Designing an antibody Fv against a Bacteroidota DUF4280 protein

A phenylalanine in a loop of the target, a DUF4280 domain-containing protein from Bacteroidota, lay among side chains from both halves of the starting Fv. Every structure and effect on binding described here is a computed estimate, presumably sensible but never measured.

Target: MPKYLTEKTILRCSCSITPGALEVTSQMFYIINGLKVATASDNKPIVNIPCFGNCMQCSPLQPCIPIPLTWEKLSTHFDVNGSKCLTQNSYIRCARGGIISILFVAQETTEEDA

Starting Fv: VH: QVQLQESGPGLVKPSETLSLTCTVSGGSVSESNVLWGWIRQPPGKGLEWIGSINHRGSTAYNPSLKSRVTISVDTSKNQFSLKMNSMTAADTAVYYCARLDLFDIFPFLGIYQYELQYWGQGTLVTVSS VL: QSALTQPPSVSGAPGQRVAISCTGSSATISKNNPVHWYQQLPRTAPKLLIYGKSKRASGVPDRFSGSQSGTSASLVITGLQPEDEADYFCQSLDNNEDYPVFGTGTKVTVL

Modelled complex:
Amino acid sequence: MPKYLTEKTILRCSCSITPGALEVTSQMFYIINGLKVATASDNKPIVNIPCFGNCMQCSPLQPCIPIPLTWEKLSTHFDVNGSKCLTQNSYIRCARGGIISILFVAQETTEEDA
Amino acid sequence: QVQLQESGPGLVKPSETLSLTCTVSGGSVSESNVLWGWIRQPPGKGLEWIGSINHRGSTAYNPSLKSRVTISVDTSKNQFSLKMNSMTAADTAVYYCARLDLFDIFPFLGIYQYELQYWGQGTLVTVSS
Amino acid sequence: QSALTQPPSVSGAPGQRVAISCTGSSATISKNNPVHWYQQLPRTAPKLLIYGKSKRASGVPDRFSGSQSGTSASLVITGLQPEDEADYFCQSLDNNEDYPVFGTGTKVTVL
Repeated sequence: MPKYLTEKTILRCSCSITPGALEVTSQMFYIINGLKVATASDNKPIVNIPCFGNCMQCSPLQPCIPIPLTWEKLSTHFDVNGSKCLTQNSYIRCARGGIISILFVAQETTEEDA
Repeated sequence: QVQLQESGPGLVKPSETLSLTCTVSGGSVSESNVLWGWIRQPPGKGLEWIGSINHRGSTAYNPSLKSRVTISVDTSKNQFSLKMNSMTAADTAVYYCARLDLFDIFPFLGIYQYELQYWGQGTLVTVSS
Repeated sequence: QSALTQPPSVSGAPGQRVAISCTGSSATISKNNPVHWYQQLPRTAPKLLIYGKSKRASGVPDRFSGSQSGTSASLVITGLQPEDEADYFCQSLDNNEDYPVFGTGTKVTVL
């Protein structure tokens, strides 16, 4: 069962080795284990989606400046403020060709049931 | 046990800045599982959310007021504050400070929501020449 | 405009049942955007009465109950008492603007 994502979730980009933390700015009222619940609206570069060190899609290698598109594989059961929540299965493509996915969840107690 | 007390001027001239302070007793503004908020109520009318702040300085504001509102925390004085620029007669209201606590809104899911638990007495602010 | 609409007033005799509606839209009331209710006695600050659609806050009598369906919610007072004469506000979150919104308020009069 996939876990819901919150702030402090550790993300990785398939084109980089340096992970980064998800920041939540889409809402501040829904909380799991003291952490703000993440939604599909948490997709802004540098604000929500961090730099991931160097981007291997560049020649020569350059610092990652993510260009996130839209979150995919969203929650089917829980939405907050009109946005679907993110789960452990969620990912977001970078326009530079990388896939940003979940390396480590920040909360272990709350899962989406079928 | 937690008590909230608003303080500040009861009269503000048009175009000037309102500055209100809420003093917290029986608790700490640094508490990690609460929000500190401001709400107002024009005389004889309904309630309007102004905004909130958490222990880390993260804020959320009513979009219609966002351009002229700042909420801040002073941990050394155990207070939080509201500043509202460019006051007009339409801003005349009772201003409440409040604490929002986490409530288990979605049983068995472990998903909580902040809701207003403690309110100050309120302070009337009149905007008049 | 307020995002949540309530009737301006309702009344009932002691012992009777009154109901207060709170009407929103899909942007303000949904299964994951529950309604909360506050009681405001004259010249006092509001007090949390019902949260999470139907849960009573500490110290709130059983005669107060809340429910929610679709984009609407209801507060019901059974066995109406003179001390229930107050203003009642519903509240939820605005999904479009990510902030709390209050209802227009309902004055309950005990006849």

Numbering is sequential along each chain. Binder residues carry VH or VL, and the others belong to the target. The phenylalanine was F29, and CDR-H3 ran alongside it, with backbone hydrogen bonds from VH Y114 to F29 and from VH Y112 to I31. Target Y30 and F78 offered further aromatic surface, while VL reached the polar Q27, D79 and N81.

VH Q113L, in CDR-H3, made a better predicted binder than the start. The glutamine had rested against F29 and hydrogen bonded to Y30, whereas leucine packed against both, suggesting that nonpolar contact with these aromatics was worth more than the bond. VL N32 also moved a hydrogen bond from the backbone of target H77 to that of D79. This variant became the running best.

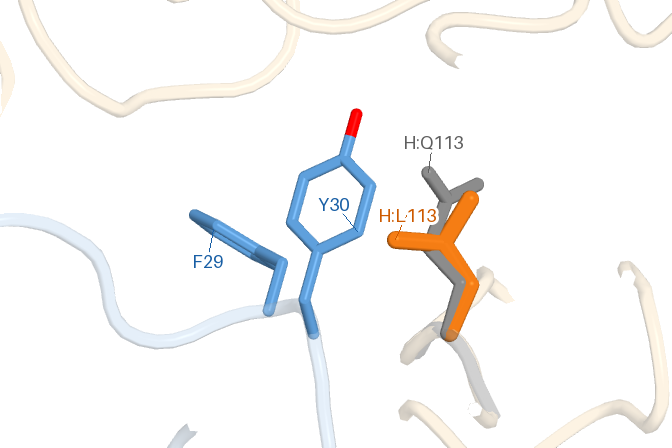
VH Q113L is shown beside target F29 and Y30, with the old side chain gray, the new one orange and target residues blue. Throughout, dashed lines are the polar contacts of just the one model drawn; the text goes by what most predictions agree on, which may be fewer bonds.

With VL Y99R, in CDR-L3, computed binding went down. Both side chains only grazed F29, but the neighbouring VL D98 lost its hydrogen bond to the backbone of target M28, so arginine may have disturbed the loop. Tyrosine was retained.

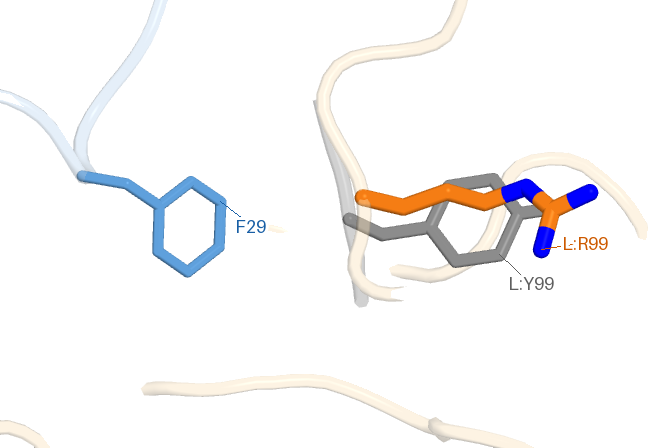
VL Y99R is shown near target F29.

VH N33S, in CDR-H1, left computed binding about level. Asparagine had only brushed target G34 and serine made no lasting contact, so little seemed to be at stake. The running best stayed as it was.

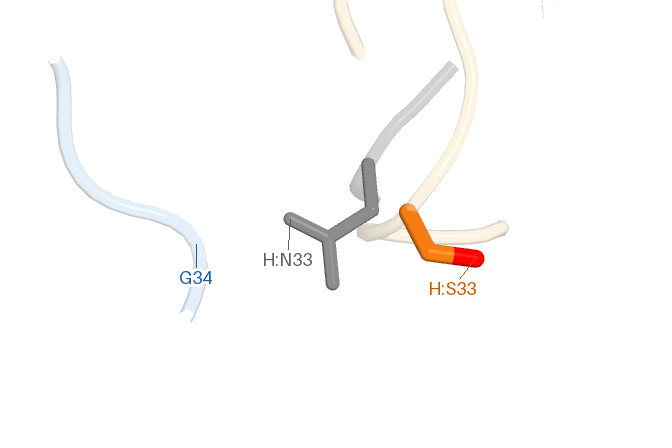
VH N33S appears with target G34.

VH L113F + VL P100G gave a much poorer predicted binder and was dropped. Phenylalanine still lay against F29 and Y30, but glycine gave up the proline's contact with F29. A looser CDR-L3 or crowding by the larger ring could each have contributed.

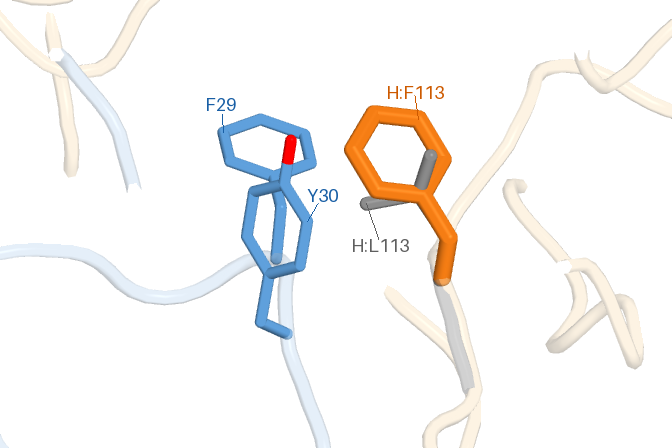
VH L113F is drawn with target F29 and Y30.

For VH F108Y + VH Y112I + VL S26R, computed binding fell steeply. Beforehand, VH F108 had made no stable contact, VL S26 in CDR-L1 had skimmed N81, and VH Y112 had paired its backbone with I31. The variant could not be placed reliably and was discarded. A beta-branched isoleucine may have upset the backbone pairing, but no replacement was tested alone.

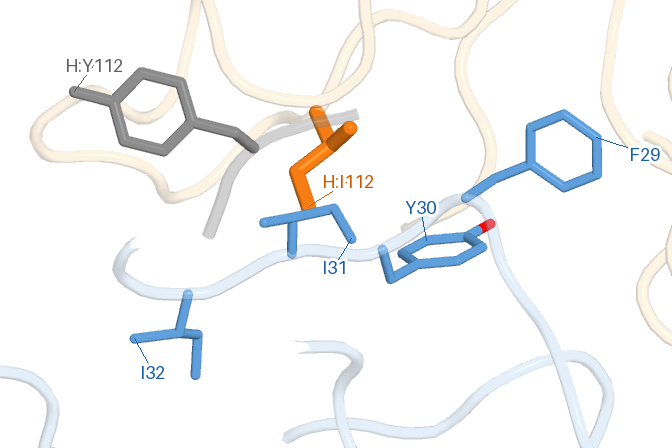
VH Y112I is overlaid on the earlier design's pose, with target F29, Y30, I31 and I32.

VL N33W + VL N95M was a far poorer predicted binder than the running best. VL N33, in CDR-L1, had sat at the fringe of Y30, and VL N95, in CDR-L3, against V80 and N81. No trustworthy arrangement emerged to show new contacts. Perhaps larger hydrophobic groups did not suit this partly polar edge, and both asparagines were kept.

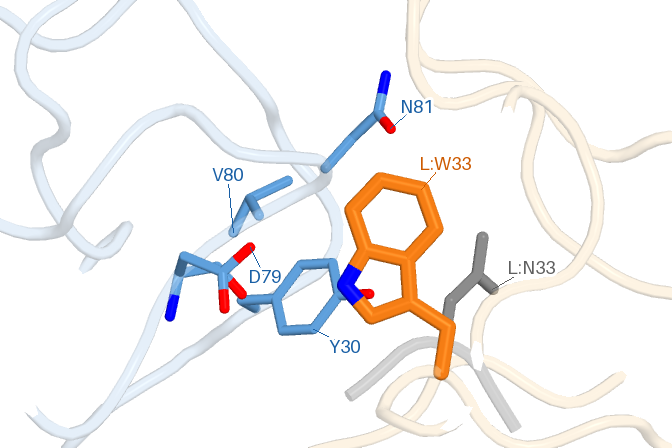
VL N33W is laid onto the earlier design's pose beside target Y30, D79, V80 and N81.

VH I111Q sent computed binding sharply down. This CDR-H3 isoleucine had nestled among target Y30, I32 and F78, and with glutamine the Fv had no dependable position. The likely reason is that an amide sheds water to enter such a hydrophobic patch and gains little in return. Isoleucine stayed.

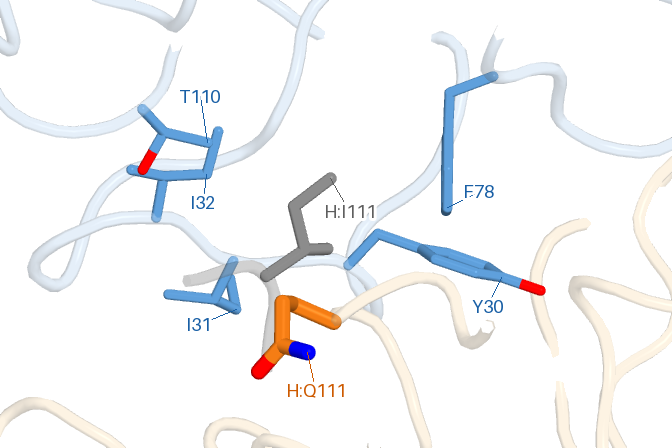
VH I111Q is superimposed on the earlier design's pose, with target Y30, I31, I32, F78 and T110.

VH L35P + VH L100H lowered computed binding and was not kept. In CDR-H1, proline touched M28 and F29 where leucine had touched M28, and in CDR-H3, histidine preserved the contact with F29. VL gained contacts with Y30, N81 and G82, while VL D98 lost its hold on M28 and F29. These trades do not clearly explain the decline, though backbone strain or a polar ring beside F29 might.

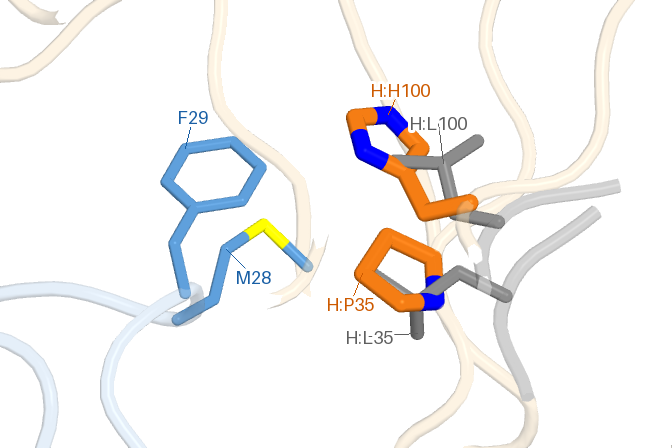
VH L35P + VH L100H is shown with target M28 and F29.

After VH L102G, in CDR-H3, predicted binding was essentially unchanged. Leucine had leaned on target I31, which glycine scarcely reached, but VH Y112 now packed there and may have compensated. The running best kept its leucine.

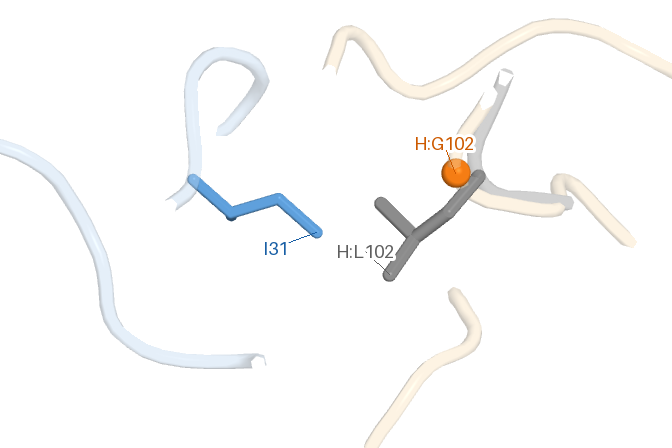
VH L102G appears beside target I31.

VH L102W produced a much poorer predicted binder and was set aside. In place of the leucine's contact with I31, there was no convincing docked structure at all. Since glycine had been tolerated, the trouble was probably too little room for an indole ring.

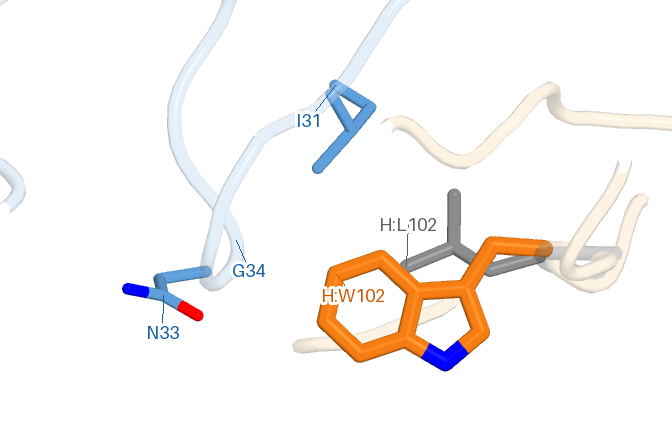
VH L102W is overlaid on the earlier design's pose near target I31, N33 and G34.

With VL D98S, in CDR-L3, computed binding went up. Aspartate had contacted Q27 and F29 and hydrogen bonded to the M28 backbone, while serine kept only Q27. Across the interface, however, CDR-H2 engaged: VH N54 met M28, VH R56 formed a salt bridge with E7, and VH S58 hydrogen bonded to K36. The smaller, uncharged residue may have let the Fv settle differently. This became the running best.

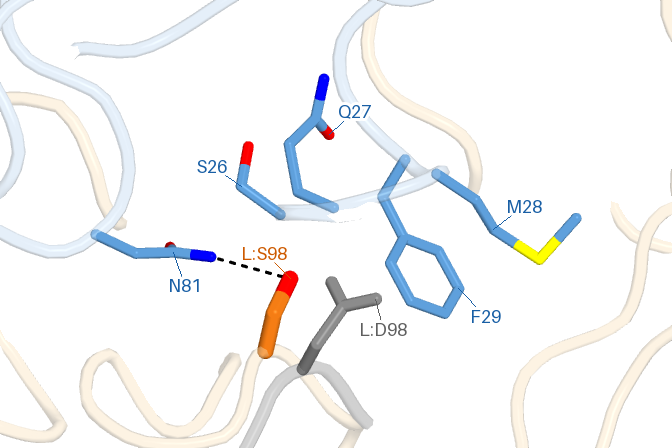
VL D98S is drawn with target S26, Q27, M28, F29 and N81.

VH N33S + VL D94M was a better predicted binder, and both replacements were carried forward. Serine again lost the faint touch on G34, methionine in CDR-L3 grazed N81 as aspartate had, and VH N54 left M28. The contacts do not account for the gain. Because VH N33S had been neutral in an earlier background, VL D94M seems the likelier contributor.

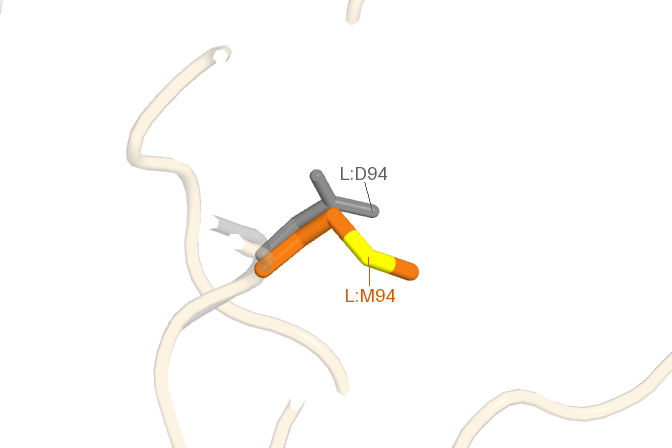
VL D94M is shown with no target residue close enough to draw.

VH L109M + VH L113I + VL L93F raised computed binding and became the running best. Methionine in CDR-H3 preserved both the packing on F78 and the backbone hydrogen bond to T110. The other two leucines had each touched F29 and Y30; now VH I113 took Y30 and VL F93, in CDR-L3, took F29. Meanwhile VH I111 lost contact with Y30, and VL N32 lost its bond to the D79 backbone. A closer fit around the aromatics is plausible, but the credit cannot be divided.

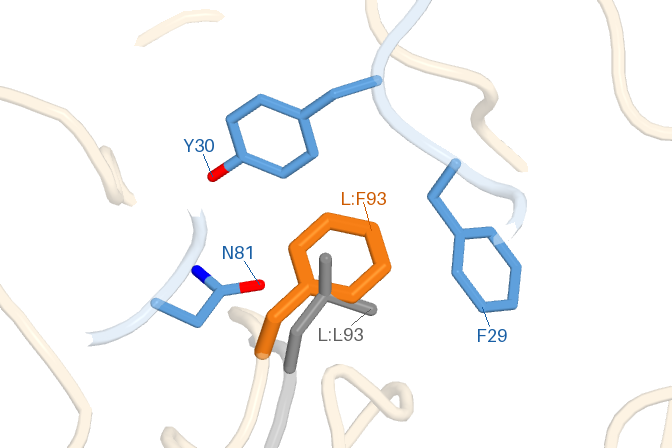
VL L93F appears with target F29, Y30 and N81.

VH S52T + VH F106V caused a large drop in computed binding and was rejected. Threonine in CDR-H2 remained as marginal to M28 and F29 as serine. In CDR-H3, phenylalanine had spanned Y30 and F78, whereas valine reached only F78. Among other shifts, VH M109 moved its packing from F78 to T110, and VH R56 lost its salt bridge to E7 along with an unfavorable approach to K8. Uncovering the aromatic patch may have been costly, although that replacement was not isolated.

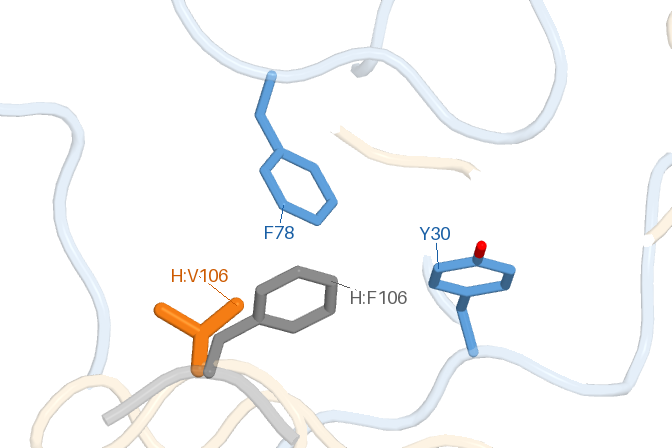
VH F106V is shown beside target Y30 and F78.

VH I113Y + VL E97S + VL P100V yielded a far poorer predicted binder, leaving the running best in place. Tyrosine still met Y30 and valine still met F29, while serine traded the glutamate's slight touch on target S26 for a backbone hydrogen bond to N81. Nothing in those contacts explains the loss. As before, an aromatic at VH 113 came together with removal of VL P100, so either could have been responsible.

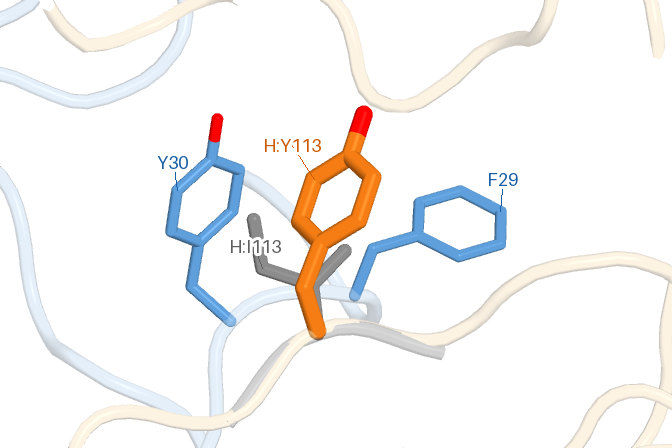
VH I113Y is drawn with target F29 and Y30.

The best design overall, a far better predicted binder than the start and one with a confidently modelled interface, carried VH N33S + VH L109M + VH Q113I + VL L93F + VL D94M + VL D98S.

Final Fv: VH: QVQLQESGPGLVKPSETLSLTCTVSGGSVSESSVLWGWIRQPPGKGLEWIGSINHRGSTAYNPSLKSRVTISVDTSKNQFSLKMNSMTAADTAVYYCARLDLFDIFPFMGIYIYELQYWGQGTLVTVSS VL: QSALTQPPSVSGAPGQRVAISCTGSSATISKNNPVHWYQQLPRTAPKLLIYGKSKRASGVPDRFSGSQSGTSASLVITGLQPEDEADYFCQSFMNNESYPVFGTGTKVTVL

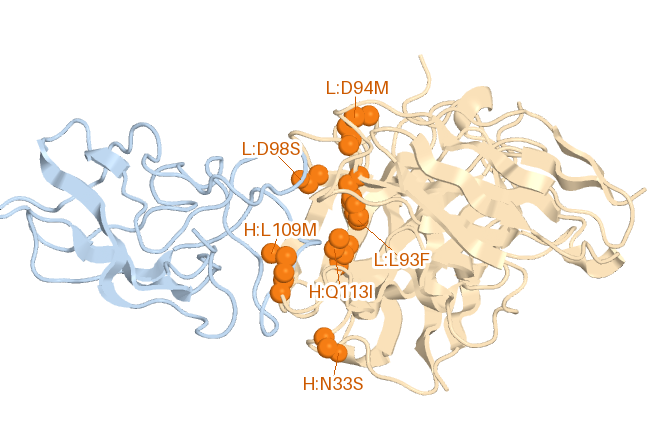
The whole final complex is shown with the target pale blue, the binder pale orange and the side chains that differ from the start as orange spheres.

For this target, the predictions favor a hydrophobic enclosure around F29, supplied here by VH L35, VH W49, VH L100, VH Y114, VL F93 and VL P100, with backbone pairing from VH Y112 and VH Y114. They favor a medium aliphatic side chain at VH 113 against Y30, isoleucine at VH 111 against I32 and F78, and probably an aromatic at VH 106 spanning Y30 and F78. At the rim, they prefer serine to aspartate at VL 98, which coincided with VH R56 reaching E7.

The clearest things to avoid are a polar residue at VH 111, great bulk at VH 102 and arginine at VL 99. Less certainly, because the replacements came in combinations, the predictions also argue against aromatics at VH 113, replacing VL P100, and large hydrophobic residues at VL 33 and VL 95.